# Binding around a tyrosine on a phosphatase loop

One tyrosine on a loop of the target sits at the centre of this site, surrounded by binder side chains. The target is a phosphotyrosine protein phosphatase I domain-containing protein from Propionimicrobium, and the binder is a 92-residue helical minibinder.

Target sequence: MQKILFVCTGNICRSAMAEQIANYLSGQRGLDLEFDSAGVSDEEHGNPMDSRAVRVMKQHGYPVSPHQAKQVSRRMLDEADLAIGFTNAHVSRMKRIAPDANIRLMTDFDPEAVPGADISDPWYGGPEEFEIAICEIESALKGMLEEIV

Starting binder: SRRVREALALFEELKALHEEKGGDDAVGFTAEEYERIREFFRRYLSLAGTSDLRALAGLVDGEVLDQLRIALRRYMEAQGEDFNDWVERQLQ

In silico complex, binder last:
């Protein structure tokens, strides 16, 4: 069983959505994968998924499970078979925390994405930004599941 | 656009200040400096739903943006303000 860790900044938008979407897609295919998520910051510790993220998840037909934001640790990165950042800054931060961990950029799994592209933080925007983020996450997750299985 | 140029100029000033304070987890901003960071985020959030937001997002250093936001949140909450409520008011 591969253990995959999604890491964004606050662990209430991008990484929380990616974890739950990946669980849903993997479960539909009967894949033996474990998903988790964390943030580089502890600012949202214990907080649920952002309500705007919940809304866009439901609009796309995904079930939403309870979520508690947590800060990423070196141990989490070292124990993961793969850690995934949503921006190049996330990837750089994780490499500083755990230099030997297997760390990739989310859009590197999406052949339709511009090489090296970030998935922008929807937190600063409105519903349109959340729609853009979930679509980019969906596209990349489909490619990730094809690549790692 | 003028809004993007003005916000970017303020961001570059704050980026330099952030580096002066030690970068990652920078502390020691004065109250006046924190209020300038707040003004930047008021401008940034006011662009939600516009092409100006996407333009500005492509010009700012995302790691510095996140660190300034985290610093502002800590400051505002230390003053007894609800940061998430303030953000919601800027997005209306």

All structures and effects here come from computation, not from experiment. Each mutant is compared with the parent sequence, meaning the best design so far.

## Phenylalanine 41 to tryptophan

In binder helix 2, Phe41 rests against target Tyr124. Tryptophan here is predicted to weaken binding. Its placement is uncertain, but the larger ring may not fit.

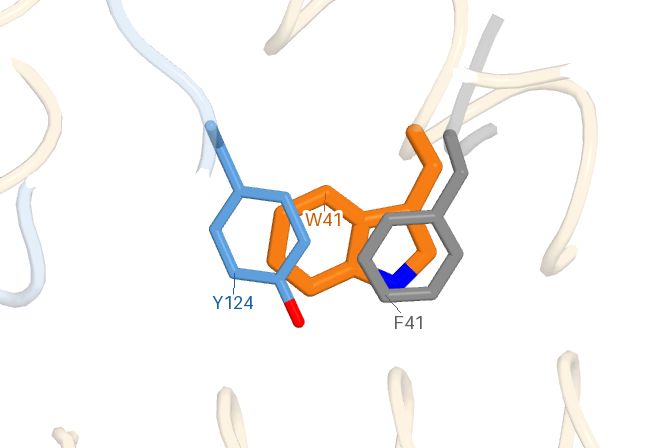
Phenylalanine 41 to tryptophan beside target Tyr124, with the old side chain gray, the new one orange and the target blue. These views use one predicted model apiece and draw its polar contacts as dashes; the text follows the consensus of the predictions, so the two can differ.

## Glycine 62 to glutamate

Gly62, in binder helix 4, makes no consistent target contact. The edit is predicted to strengthen binding greatly and is carried forward. Glu62 forms a salt bridge with target Arg14, which probably outweighs repulsion from nearby target Asp121.

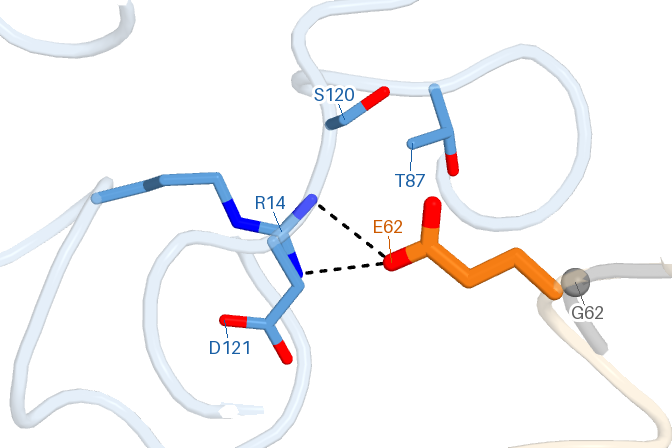
Glycine 62 to glutamate, with target Arg14 and Asp121.

## Leucine 53 to tyrosine

Leu53, in binder helix 3, touches target Glu129. Tyrosine is predicted to improve binding, and this mutant becomes the parent sequence. The ring reaches target Tyr124 and Gly125 as well as Glu129, and this broader coverage likely helps. Elsewhere, binder Glu62 gains a hydrogen bond to the target's Asp121 backbone, while the binder's Gly49 backbone loses one to Glu129.

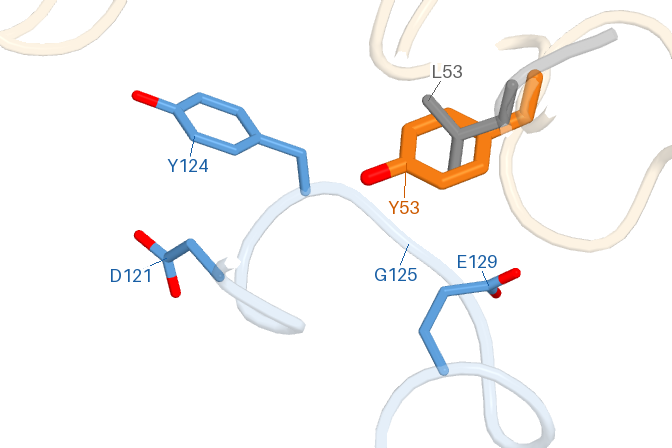
Leucine 53 to tyrosine, with target Tyr124, Gly125 and Glu129.

## Arginine 69 to isoleucine

From binder helix 4, Arg69 pairs with target Glu43, lies against Trp123 and Tyr124, and hydrogen-bonds to that tyrosine. Isoleucine is predicted to impair binding severely. Its position is unresolved, but a short nonpolar side chain can supply neither polar interaction, which may explain the loss.

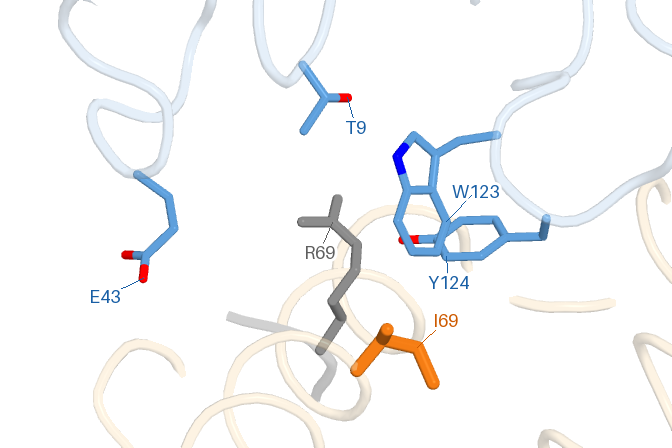
Arginine 69 to isoleucine, with target Glu43, Trp123 and Tyr124.

## Leucine 91 to arginine

Leu91, in binder helix 5, only grazes target Arg52, Tyr124 and Gly125. Arginine is predicted to strengthen binding and is kept. It hydrogen-bonds to the backbone of target Trp123, apparently gaining enough to offset the nearby positive charge of Arg52.

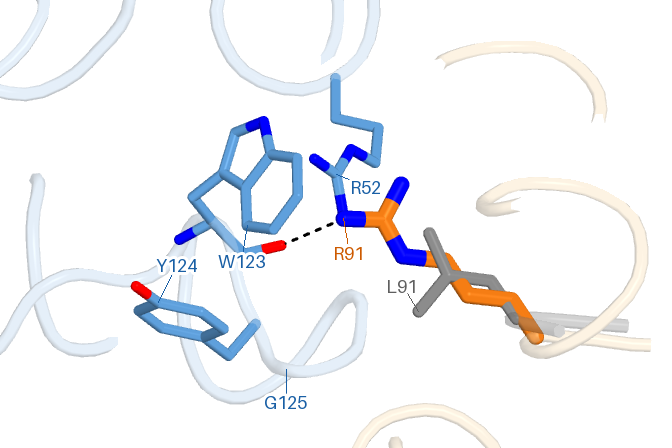
Leucine 91 to arginine, with target Arg52 and Trp123.

## Arginine 43 to leucine

Arg43, in binder helix 2, has no lasting contact with the target. Predicted binding is essentially unchanged, so the parent sequence stays. Leucine also makes no regular contact, which likely explains the tolerance, although binder Arg54 gains a salt bridge to target Glu129.

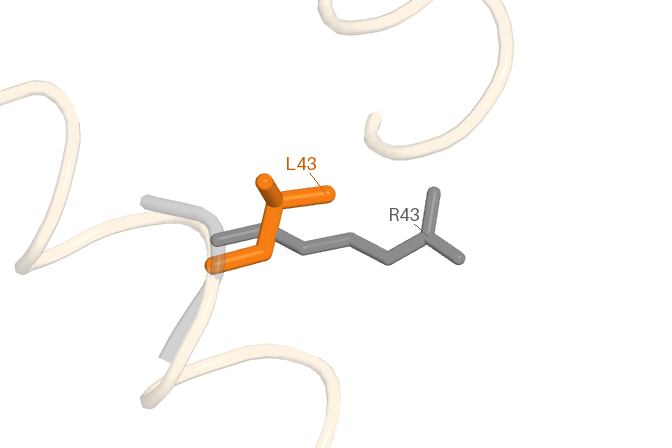
Arginine 43 to leucine, with no target residue near enough to draw.

## Leucine 45 to arginine

Binder Leu45 meets target Tyr124 from helix 2. This edit is predicted to weaken binding sharply. Arginine brings its charge close to target Arg52, probably trading nonpolar packing for repulsion. Among other shifts, binder Arg54 loses its salt bridge to target Glu128.

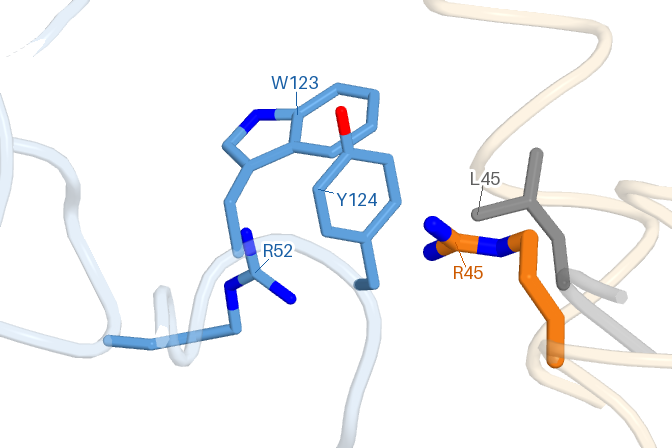
Leucine 45 to arginine, with target Arg52 and Tyr124.

## Isoleucine 70 to glutamate

Ile70, in binder helix 4, leans on target Glu43. Introducing glutamate is predicted to impair binding greatly. The two neighbouring carboxylates likely repel, and binder Arg73 also loses its salt bridge to Glu43.

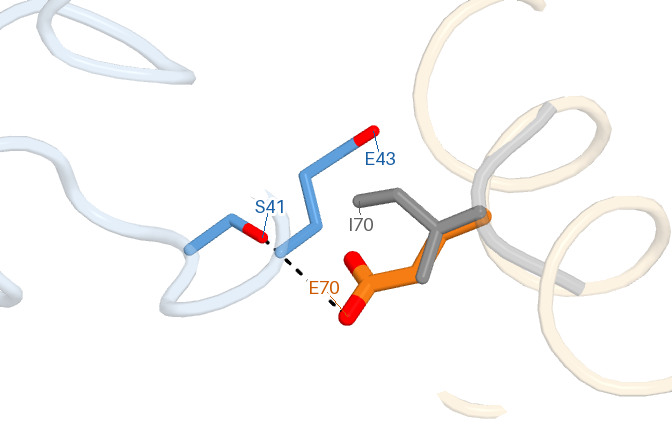
Isoleucine 70 to glutamate, with target Ser41 and Glu43.

## Glutamate 63 to aspartate

In binder helix 4, Glu63 touches target Ala89 and pairs with Arg93. The edit leaves predicted binding about the same and is not kept. Aspartate preserves both contacts, and binder Asp24 gains a salt bridge to Arg93. Either length of acid seems to serve.

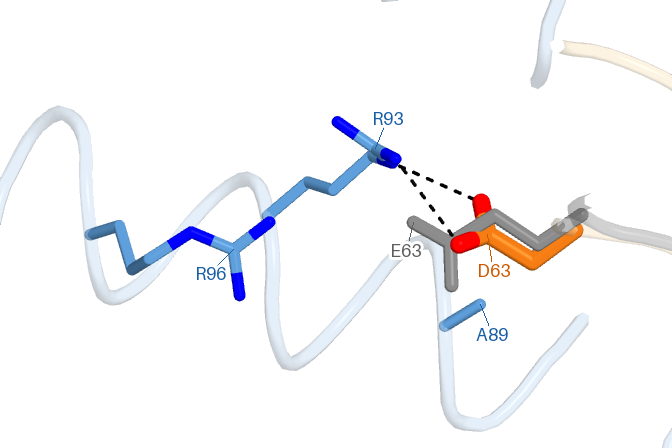
Glutamate 63 to aspartate, with target Ala89, Arg93 and Arg96.

## Tyrosine 53 to phenylalanine

Binder Tyr53 covers target Tyr124, Gly125 and Glu129. Removing its hydroxyl has little predicted effect on binding, and tyrosine stays. Phenylalanine covers the same residues, suggesting that the ring is what matters, though binder Phe83 loses contact with target Trp123.

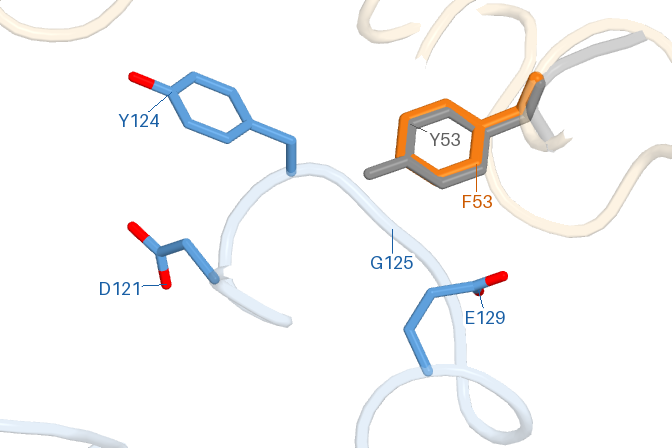
Tyrosine 53 to phenylalanine, with target Tyr124, Gly125 and Glu129.

## Tyrosine 53 to leucine

This mutant replaces the binder ring lying over target Tyr124, Gly125 and Glu129 with the starting residue. The reversal is predicted to weaken binding. Leucine reaches only Glu129, supporting the idea that this stretch of loop suits a broad aromatic face.

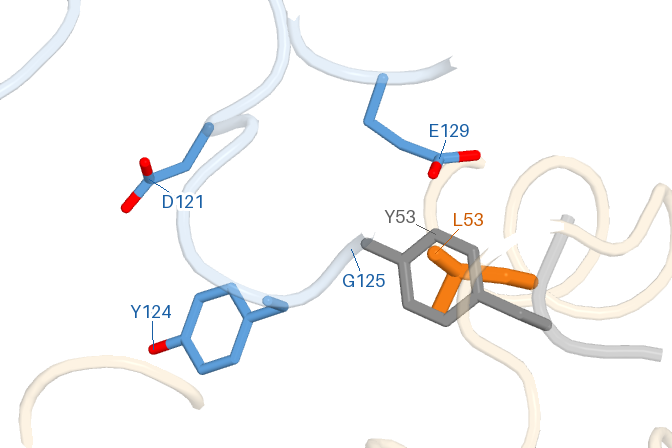
Tyrosine 53 to leucine, with target Tyr124, Gly125 and Glu129.

## Leucine 45 to isoleucine

Here binder Leu45, against target Tyr124, becomes its isomer. The swap is predicted to impair binding. Isoleucine still touches Tyr124, and contacts elsewhere are both gained and lost, so they offer no clear explanation. Branching nearer the backbone may suit this helix less well.

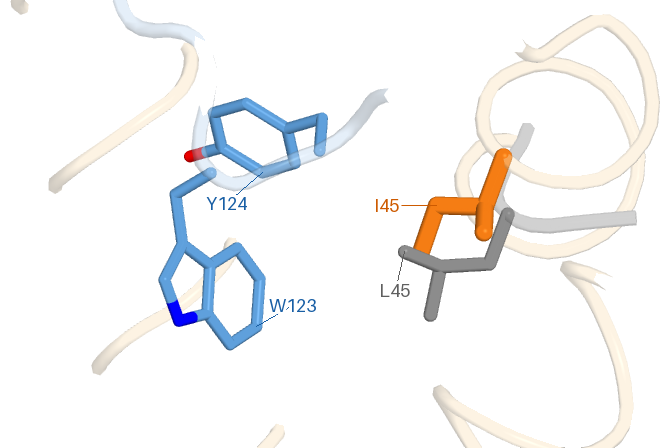
Leucine 45 to isoleucine, with target Trp123 and Tyr124.

## Glutamate 62 to methionine

Binder Glu62 pairs with target Arg14 and sits against Asp121, hydrogen-bonding to its backbone. Methionine is predicted to weaken binding. It merely brushes target Asp121 and Tyr124, so similar length without the carboxylate appears insufficient.

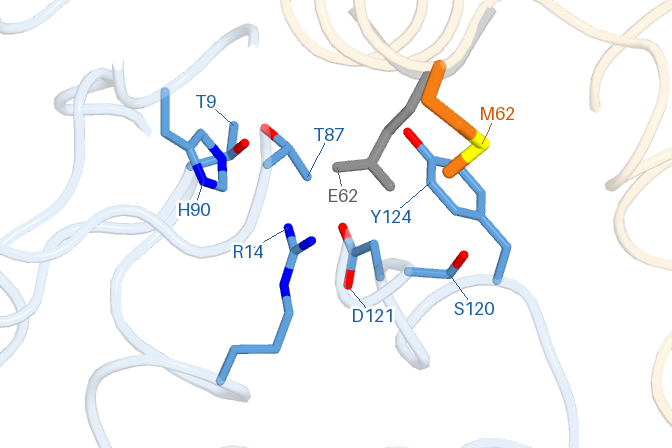
Glutamate 62 to methionine, with target Arg14, Asp121 and Tyr124.

## Glutamate 62 to tyrosine

An aromatic ring now replaces the binder carboxylate that engages target Arg14 and the Asp121 backbone. The edit is predicted to impair binding severely. Tyrosine touches and hydrogen-bonds to target Ser120, and salt bridges form elsewhere, but these apparently cannot make up for glutamate's interactions. Its bulk may add to the cost.

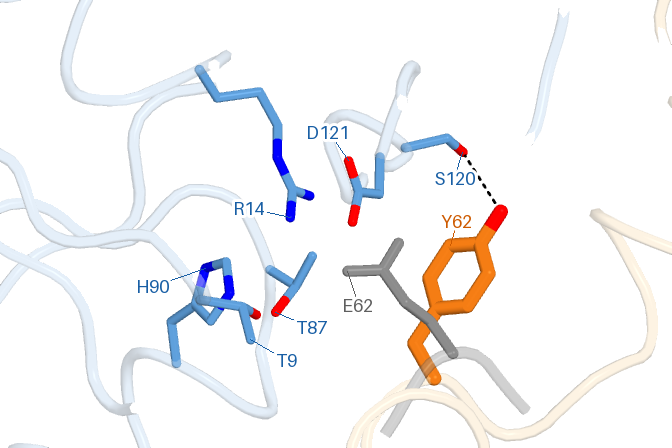
Glutamate 62 to tyrosine, with target Arg14, Ser120 and Asp121.

## Arginine 91 to alanine

Binder Arg91 hydrogen-bonds to the target's Trp123 backbone, close to Arg52. Trimming it is predicted to weaken binding. Alanine holds no contact with the target and, like leucine, lacks a side-chain donor, which points to the hydrogen bond as arginine's advantage.

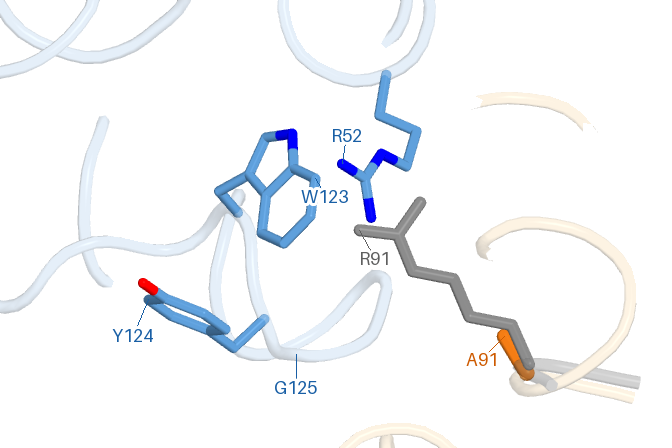
Arginine 91 to alanine, with target Arg52 and Trp123.

## Leucine 65 to lysine

Leu65, in binder helix 4, presses against target Tyr124. Lysine is predicted to weaken binding greatly. It still touches the ring, but binder Glu62 loses its packing and backbone hydrogen bond with target Asp121. A charge in this nonpolar spot is probably costly and may disturb its neighbours.

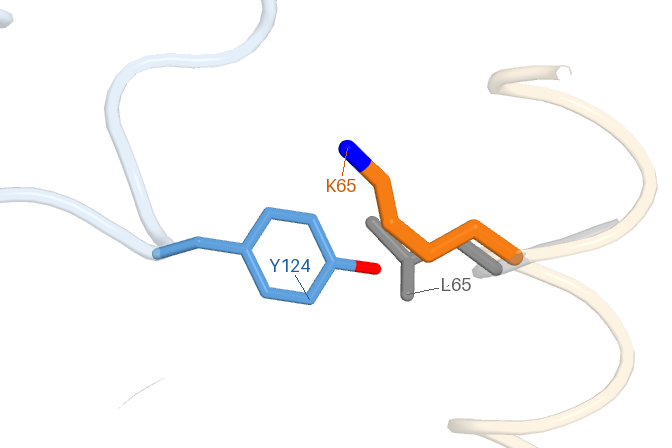
Leucine 65 to lysine, with target Tyr124.

## The final sequence

The best design combines glycine 62 to glutamate, leucine 53 to tyrosine and leucine 91 to arginine. Together these edits are predicted to strengthen binding greatly over the start, and the interface is modelled with confidence.

Final binder: SRRVREALALFEELKALHEEKGGDDAVGFTAEEYERIREFFRRYLSLAGTSDYRALAGLVDEEVLDQLRIALRRYMEAQGEDFNDWVERQRQ

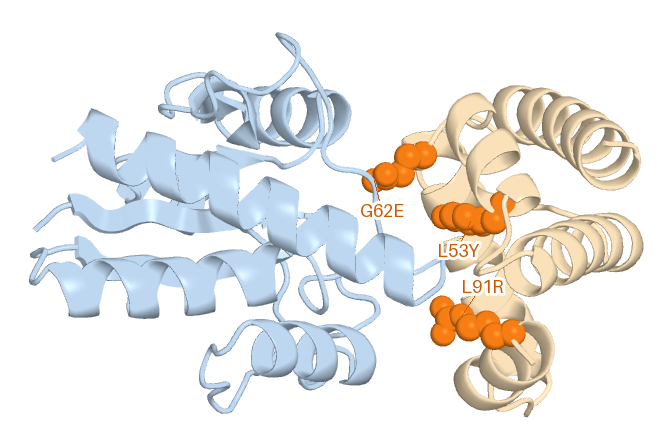
The final complex, with the target pale blue, the binder pale orange and side chains that differ from the start as orange spheres.

## What this target wants from a binder

The predictions favor a snug, largely nonpolar surround for target Tyr124: phenylalanine at binder position 41, leucines at 45 and 65, and tyrosine or phenylalanine at 53. Binder Tyr44 and Asp66 also meet Tyr124, and Phe83 and Val87 meet target Trp123, but no mutant tests these positions.

Around this centre, they favor matched polar partners. Binder Glu62 pairs with target Arg14, binder Arg69 pairs with target Glu43, and binder Arg91 reaches the target's Trp123 backbone. Either acid serves at binder position 63, opposite target Arg93.

They disfavor positive charge at binder positions 45 and 65, an acid at 70, and loss of the polar groups at 62, 69 or 91. Beside target Tyr124, shape seems to matter too, since even tryptophan at binder position 41 or isoleucine at 45 is predicted to weaken binding.